# Mutating a minibinder against FliT

The target is the flagellar protein FliT from Pseudomonadota.

Target sequence: MKSADLLGRYTEMLRLAQQMLELARQSEWDRLIEFEHERAAIAEVLMKHEENSVWPQAERGKRADLIRSILETDSEVKSLTQAWMGELQELLGSIGTEKKLSKTYETP

Starting binder sequence: NLTIEEKIKKRLKEYYKLAKEFDKKIEKKIKEVEEEMKKSDDTEKYEDTLRELKKIRSEIRKILKVKLEFARFELLFIFSLEVLLL

Folding the sequences together gives this model.
């Protein structure tokens, strides 16, 4: 897979991330997960081809800018999903007379 | 030498383990409520509780998947940048 094809894949990941951010702001979590499935497919392509790809110097800057933009967008989505997780964990802890379940759960 | 994909899987193993353990705690709670329902004459309140637990479990599973995938994306980008910068 050539570097130009990989740039197209990074560009699509950014577009999906921006759509996911808007969905998170609207609390449209089921739709956000649909877009996540599309991003996961792109990530598999990138994981398989990135190590073996040759990147012309002119394209390295654009790749880095795309990655930076994706990470910045994802950081906002992560903050919103953590807030939603916190609300769910509070609801979980209030069910019944028992408080055995953790109020906070984070991935490492 | 490990591929980028293999490095990501190795580092995410603890994330997967913690997510699975959290889901098992919720499952254990559901089973406990189901057992208490079998002992009770008033099953309606337990049925409402079970419905709420299962709904919350479903939503938490969605978030855990999203959070794990974001961790996967971050690792992919970190390893990709290391190849370019090294």
């Amino acid at each position: 897979m050539k570097s130009a094809d990989l740039l197209g894949r990074y560009t699509e990941m950014l577009r999906l991330a921006q759509q996911m951010l808007e969905l998170a702001r609207q609390s449209e979590w089921d739709r956000l997960i649909e877009f996540e499935h599309e991003r996961a497919a792109i990530a598999e392509v990138l994981m398989k081809h990135e190590e073996n790809s040759v990147w012309p110097q002119a394209e390295r800057g654009k790749r880095a800018d795309l990655i930076r933009s994706i990470l910045e967008t994802d950081s906002e989505v992560k903050s919103l999903t953590q807030a939603w997780m916190g609300e769910l964990q509070e609801l979980l802890g209030s069910i019944g007379t028992e408080k055995k379940l953790s109020k906070t759960y984070e991935t490492p | 030498n490990l591929t980028i994909e293999e490095k990501i899987k190795k580092r995410l193993k603890e994330y997967y383990k913690l997510a699975k353990e959290f889901d098992k705690k919720i499952e254990k709670k559901i089973k406990e409520v189901e057992e208490e329902m079998k002992k009770s004459d008033d099953t309606e309140k337990y049925e409402d509780t079970l419905r709420e637990l299962k709904k919350i479990r479903s939503e938490i599973r969605k978030i855990l998947k999203v959070k794990l995938e974001f961790a996967r994306f971050e690792l992919l980008f970190i390893f990709s940048l290391e190849v370019l910068l090294l």

All structures and outcomes here come from computation, so stronger and weaker refer to predictions, not measured affinities.

## Step 1

What happens when Leu53 to Ile and Glu69 to Gly are made in the binder's second helix?

Prediction: The modelled interaction gets weaker, so the starting design remains the parent sequence, the best so far. Ile53 keeps leucine's contact with target Ile95 and adds Leu92, but Gly69, lacking a side chain, only grazes target Glu36. The binder also shifts, losing contacts with target Tyr105 and Pro108. Glycine may loosen the helix, though either mutation could be responsible.

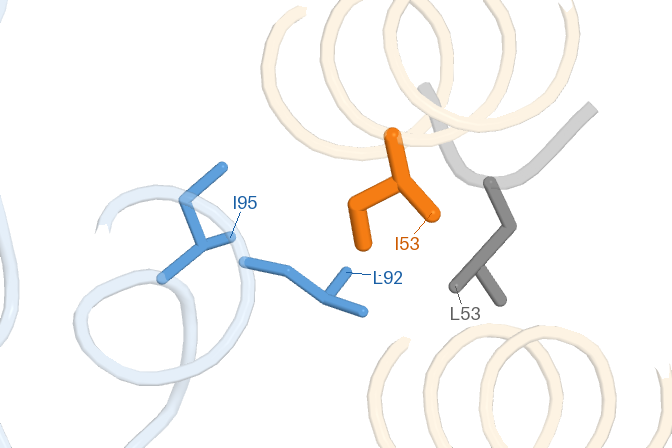
Leu53 to Ile near target Leu92 and Ile95, with the old side chain gray, the new one orange and target residues blue. Only one of the repeated predictions is pictured each time, with dashes for its possible hydrogen bonds; some don't hold up in repeat predictions, and the text doesn't count them.

## Step 2

How does the binder respond to Glu59 to Tyr, also in the second helix?

Prediction: The variant is expected to be a much weaker binder and is dropped. Glu59 lies against target Trp84 and Leu88, close to the like charge of Asp30. Tyrosine removes that repulsion and hydrogen-bonds to Asp30, but leaves Trp84 and Leu88, apparently a poor exchange.

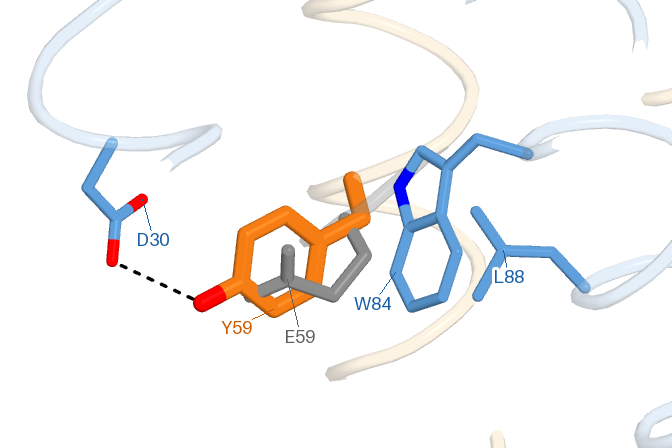
Glu59 to Tyr, with target Asp30, Trp84 and Leu88.

## Step 3

What about a small polar residue there, with Glu59 to Ser?

Prediction: The modelled interaction gets much weaker, and Glu59 stays. Serine touches target Trp84 but no longer reaches Leu88. As the binder shifts, its Lys29 engages target Leu92, while its Ile56 loses that residue and its Phe22 loses Tyr105. Removing the negative charge near target Asp30 again brings no net benefit.

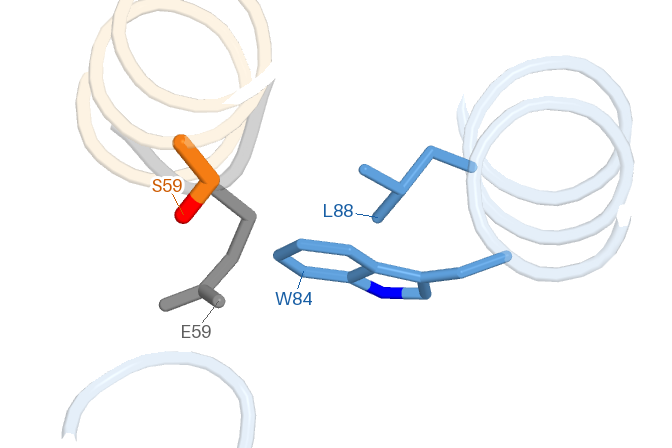
Glu59 to Ser, with target Trp84 and Leu88.

## Step 4

What follows from shortening an acidic binder side chain with Glu69 to Asp?

Prediction: A weaker binder is expected, so the parent sequence stands. Aspartate, like glutamate, rests against target Glu36 despite their shared charge, while binder Tyr15 and Phe22 lose target Pro108 and Tyr105. Together with step 1, this suggests that glutamate's length or its greater liking for helices is useful here.

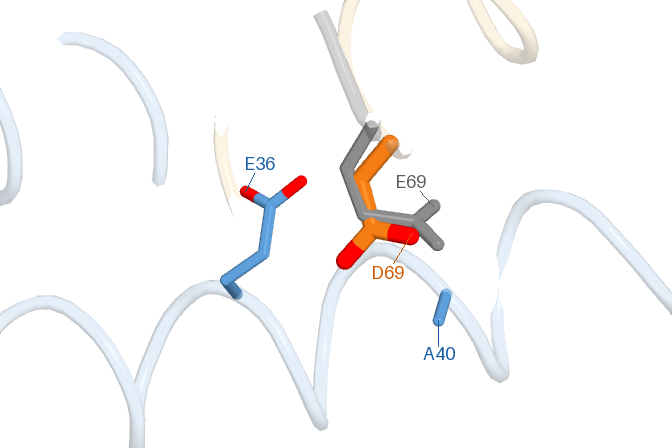
Glu69 to Asp, with target Glu36 and Ala40.

## Step 5

How do Ile4 to Lys, near the binder's N-terminus, and Glu59 to Ile work together?

Prediction: The modelled interaction becomes much weaker, and both are discarded. No reliable placement of the binder emerges, so the new contacts are unknown. Ile4 has no consistent target contact in the parent sequence, and the earlier results make position 59 the likelier cause, but this pair cannot establish that.

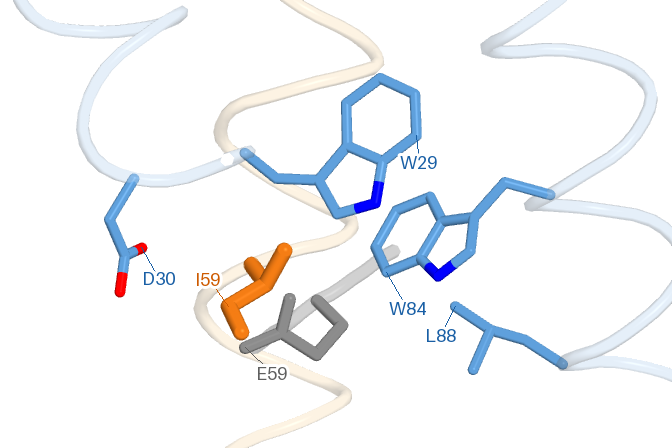
Glu59 to Ile, with target Trp29, Asp30, Trp84 and Leu88.

## Step 6

What is the effect of Phe22 to Met, in the binder's first helix, with Glu59 to Asp?

Prediction: The modelled interaction is about as strong as before, and the parent sequence is retained. The binder shifts, with Met22 meeting target Met85, Leu88 and Gln89 where phenylalanine met Tyr105. Asp59 keeps target Trp84 and Leu88 and remains near Asp30. An acidic side chain may be what position 59 needs, although Met22 could be masking a cost.

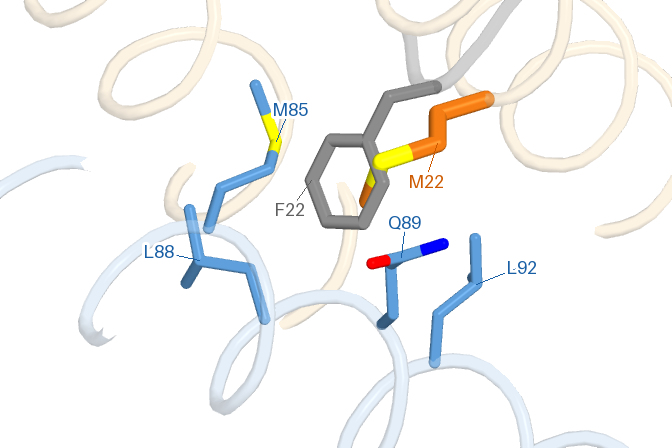
Phe22 to Met, with the old binder laid onto the new pose, beside target Met85, Leu88, Gln89 and Leu92.

## Step 7

What does Val66 to Ala do in the middle of the binder's second helix?

Prediction: This is expected to be a much weaker binder, and Val66 is kept. Valine nestles against target Leu32 and Ile33, whereas the alanine variant cannot be placed with any certainty. Removing valine's methyl groups probably leaves a gap against this hydrophobic patch.

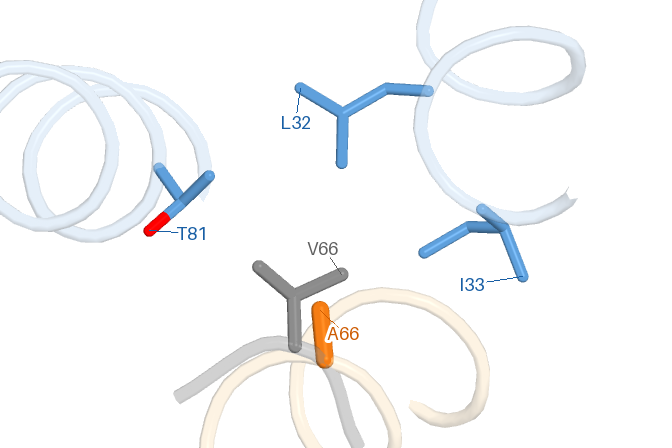
Val66 to Ala, with target Leu32, Ile33 and Thr81.

## Step 8

How does the binder fare with Glu59 to Val?

Prediction: The modelled interaction is much weaker, with no dependable binding arrangement, and the mutation is rejected. Valine might seem a natural partner for target Trp84 and Leu88, yet every uncharged replacement so far belongs to a much poorer design. That suggests a role for the carboxylate that hydrophobic contact cannot fill.

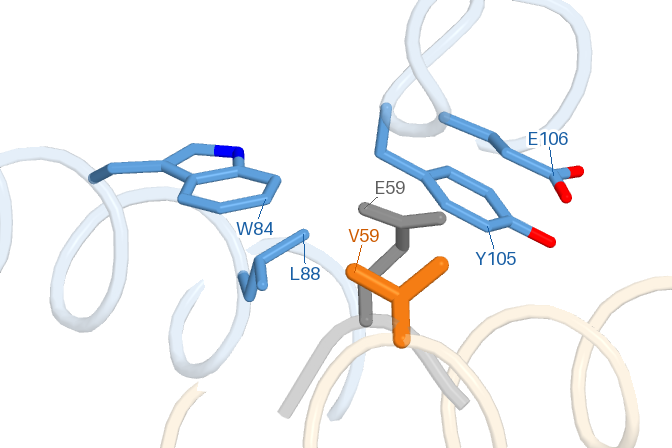
Glu59 to Val, with target Trp84, Leu88, Tyr105 and Glu106.

## Step 9

What comes of Leu18 to Trp in the binder's first helix and Leu68 to Asn in its second?

Prediction: The pair gives a much weaker modelled interaction and is set aside. Originally Leu18 touches target Tyr105 and Pro108, while Leu68 has no regular target partner. The variant's position is too uncertain to interpret. Tryptophan might crowd its neighbors, or asparagine might destabilize the helix.

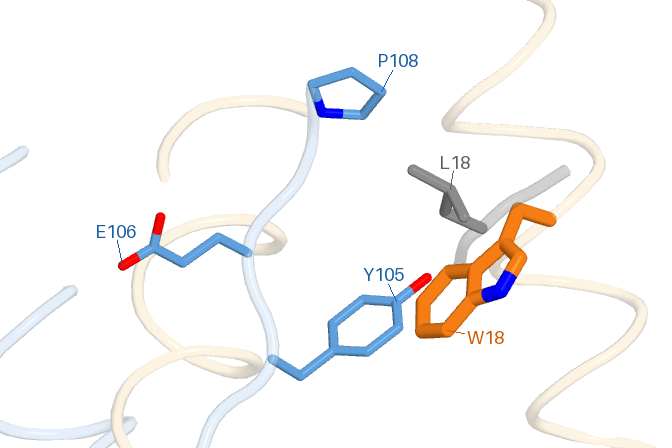
Leu18 to Trp, with the variant laid onto the earlier design's pose, beside target Tyr105, Glu106 and Pro108.

## Step 10

What if the binder takes Ala19 to Phe and Leu53 to Met, one in each helix?

Prediction: Expected binding is essentially unchanged, and neither is adopted. Phe19 reaches target Pro108, which alanine does not, while binder Tyr15 loses it. Met53 retains target Ile95 and adds Leu92. Larger hydrophobic side chains seem to fit here without adding much.

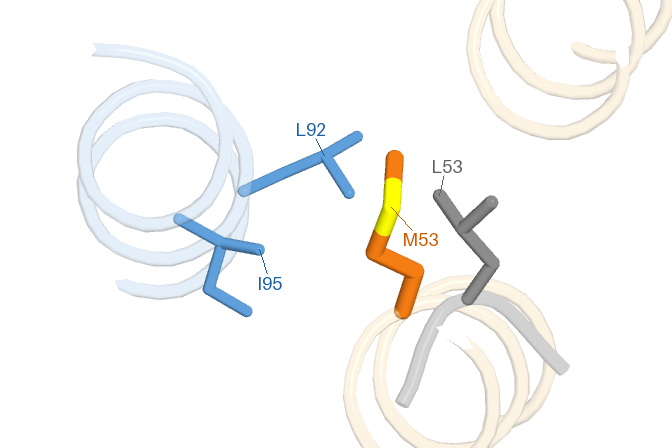
Leu53 to Met, with target Leu92 and Ile95.

## Step 11

How does Glu14 to Asp, in the binder's first helix, affect the complex?

Prediction: The modelled interaction weakens, so Glu14 stays. Glutamate touches Pro108 at the end of the target chain. The shorter aspartate makes no lasting contact, and binder Tyr15 loses Pro108 too. With charge conserved, reduced reach or a less stable helix is a plausible cause.

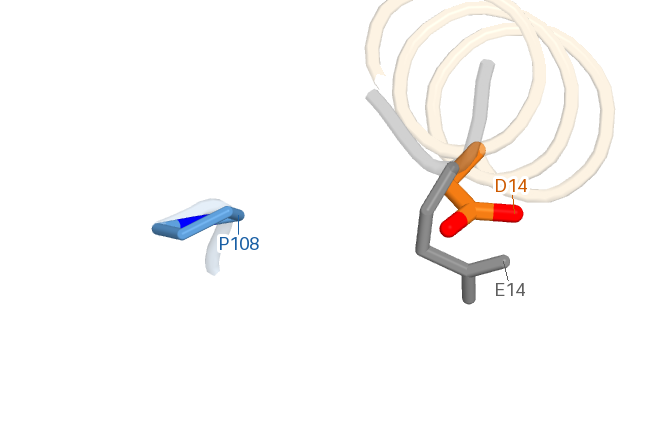
Glu14 to Asp, with target Pro108.

## Step 12

What results from Ile4 to Leu with Phe77 to Met, toward opposite ends of the binder?

Prediction: The modelled interaction holds roughly level, and the parent sequence stays. Position 4 remains without a steady target partner. Met77 preserves phenylalanine's contacts with target Met13, Ile67 and Leu71 but gives up Tyr10 and Ile70. This hydrophobic site appears to accept a flexible chain in place of a ring.

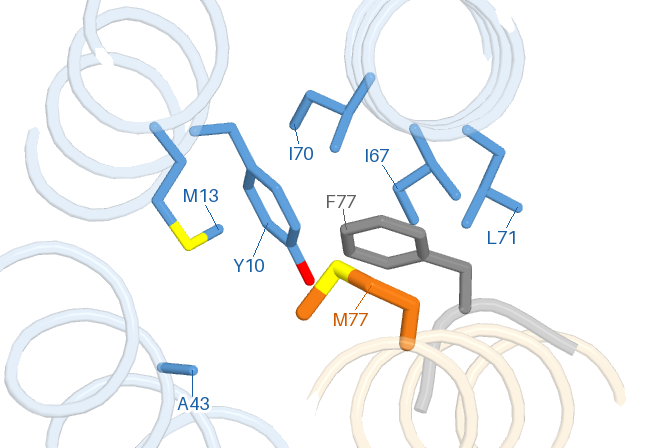
Phe77 to Met, with target Tyr10, Met13, Ala43, Ile67, Ile70 and Leu71.

## Step 13

And if Phe77 to Met is paired with Ser80 to Ile, one turn along the binder's helix?

Prediction: The modelled interaction gets stronger, and this becomes the parent sequence. Met77 sits as in step 12. Ile80 trades serine's backbone hydrogen bond with target Arg63 for nonpolar contact with Tyr10, Met47 and Ile67. Binder Glu74, Phe79 and Leu84 gain target Leu71, Met47 and Glu50, respectively, while Tyr15 and Phe22 lose target Pro108 and Tyr105. Better filling around position 80 is a plausible explanation, but Ile80 is not tested without Met77.

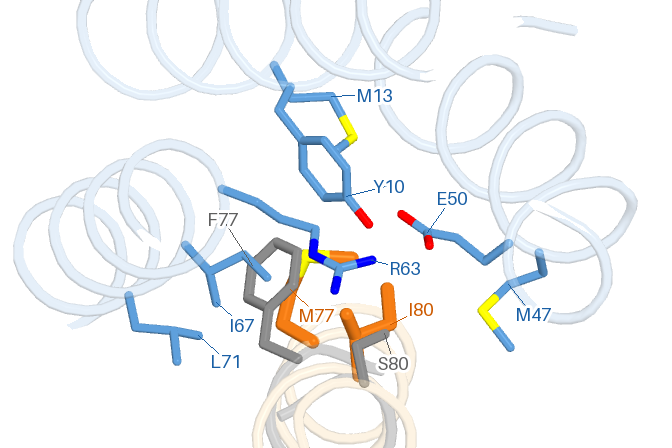
Phe77 to Met and Ser80 to Ile, with target Tyr10, Met13, Met47, Glu50, Arg63, Ile67 and Leu71.

## Step 14

What do Ile63 to Met and Lys65 to Arg change in the binder's second helix?

Prediction: Expected binding hardly moves, and neither is carried forward. Met63 keeps isoleucine's contacts with target Trp29, Thr81 and Trp84, though not Met85. Arg65 leans on target Ile33 just as lysine does. Both preserve the side chain's general chemistry, which may explain the tolerance.

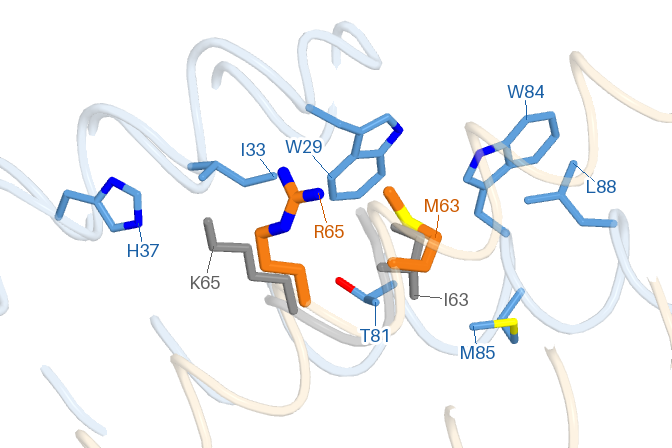
Ile63 to Met and Lys65 to Arg, with target Trp29, Ile33, His37, Thr81, Trp84, Met85 and Leu88.

## Step 15

How does the binder's second helix take Glu74 to Trp together with Ile80 to Leu?

Prediction: The result is expected to be a much weaker binder and is discarded. No trustworthy complex is obtained. Tryptophan cannot reproduce Glu74's salt bridge to target Lys78, and leucine's different branching may fit poorly among target Tyr10, Met47 and Ile67. Their separate effects are unknown.

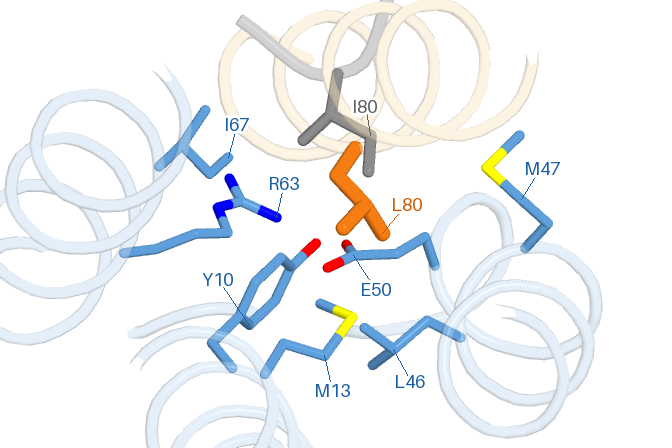
Ile80 to Leu, with the variant laid onto the earlier design's pose, beside target Tyr10, Met13, Leu46, Met47, Glu50, Arg63 and Ile67.

## Step 16

What does Ile60 to Leu do in the binder's second helix?

Prediction: A stronger binder is expected, and Leu60 joins Met77 and Ile80 in the parent sequence. Isoleucine presses against target Met85 and Leu88, whereas leucine only brushes them, and binder Leu64 loses Met85. Meanwhile, binder Phe22 gains target Leu88 and Leu92. The benefit may be indirect, with leucine letting the first helix settle against the target.

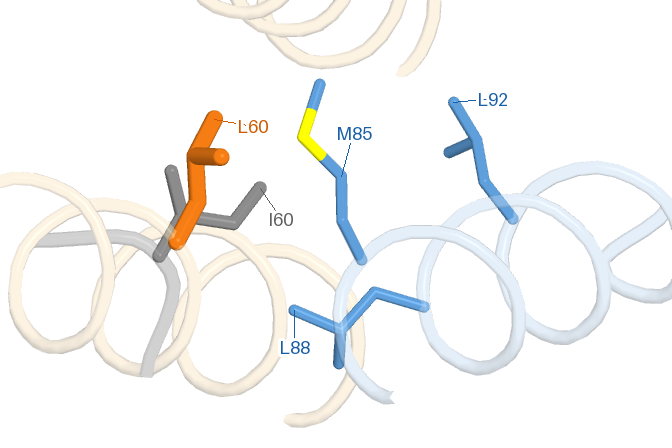
Ile60 to Leu, with target Met85, Leu88 and Leu92.

## Step 17

What happens with an aromatic ring on the binder's second helix, through Ile63 to Phe?

Prediction: The modelled interaction gets weaker, so Ile63 remains. Phenylalanine keeps target Thr81, Trp84 and Met85 but loses Trp29. Nearby, binder Lys62 moves from target Trp29 to Ile33 and Trp84, and binder Val66 loses Thr81. Since methionine is tolerated in step 14, the rigid ring may be the wrong shape for this site.

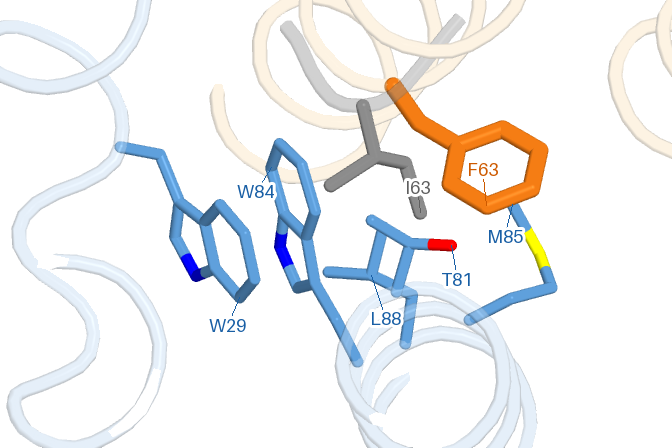
Ile63 to Phe, with target Trp29, Thr81, Trp84, Met85 and Leu88.

## Step 18

What is the effect of removing a charge from the binder's second helix with Lys67 to Leu?

Prediction: The modelled interaction stays about the same, and Lys67 is retained. Leucine makes fuller contact with target Lys78 and Thr81, which lysine only skims. Farther along, binder Ile78 gains target Leu71 as Met77 loses it. These small rearrangements may cancel out.

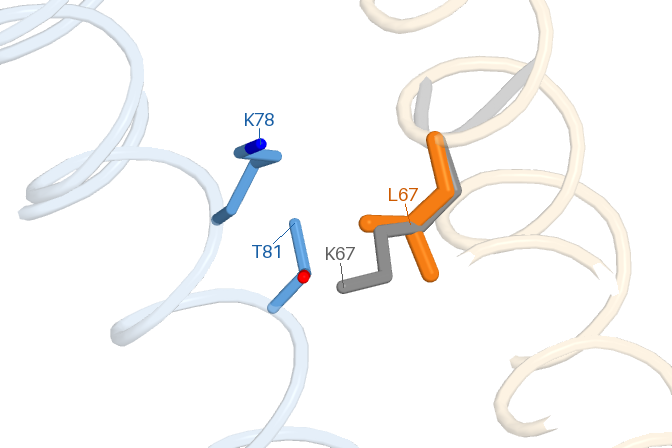
Lys67 to Leu, with target Lys78 and Thr81.

## Step 19

How do Glu52 to Leu and Val83 to Ile, far apart on the binder's second helix, compare with the parent sequence?

Prediction: Expected binding is similar, and the parent sequence is kept. Leu52 adds target Leu91 to glutamate's contact with Ile95, while neither residue at position 83 consistently meets the target. As in step 10, extra hydrophobic contact near target Ile95 seems to offer little.

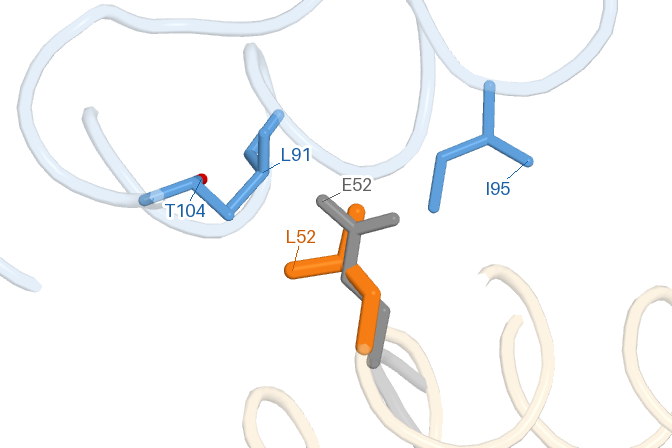
Glu52 to Leu, with target Leu91, Ile95 and Thr104.

## What FliT wants from a binder

The best design carries Ile60 to Leu, Phe77 to Met and Ser80 to Ile. It is expected to be a much stronger binder than the starting design, and its interface is modelled with confidence.

Final binder sequence: NLTIEEKIKKRLKEYYKLAKEFDKKIEKKIKEVEEEMKKSDDTEKYEDTLRELKKIRSELRKILKVKLEFARFELLMIFILEVLLL

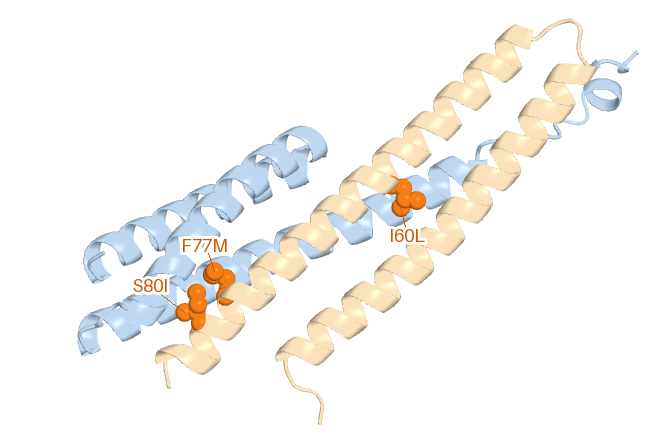
The final complex, with the target pale blue, the binder pale orange and side chains that differ from the start as orange spheres.

The predictions favor a long binder helix with a largely hydrophobic face. Binder Met77 and Ile80 together cover target Tyr10, Met13, Met47, Ile67 and Leu71, while binder Phe70 and Phe73, never mutated here, cover the stretch including target Met20, Val77 and Ile70. Position 66 favors valine against target Leu32 and Ile33, and position 63 an aliphatic residue or methionine beside target Trp29 and Trp84. Leucine is preferred at 60, with binder Phe22 resting on target Leu88 and Leu92.

The predictions also favor keeping certain charges. Position 59 appears to need an acid, and in the final model Glu59 hydrogen-bonds to target Trp84. Glutamate is preferred to aspartate at binder positions 14 and 69. Binder Lys62 and Glu74 form salt bridges with target Asp30 and Lys78.

The changes to avoid, by these predictions, are uncharged residues at 59, alanine at 66, phenylalanine at 63, and the pairs Trp18 with Asn68 and Trp74 with Leu80. Added hydrophobic contact at 19, 52, 53 or 67 brings no clear predicted gain.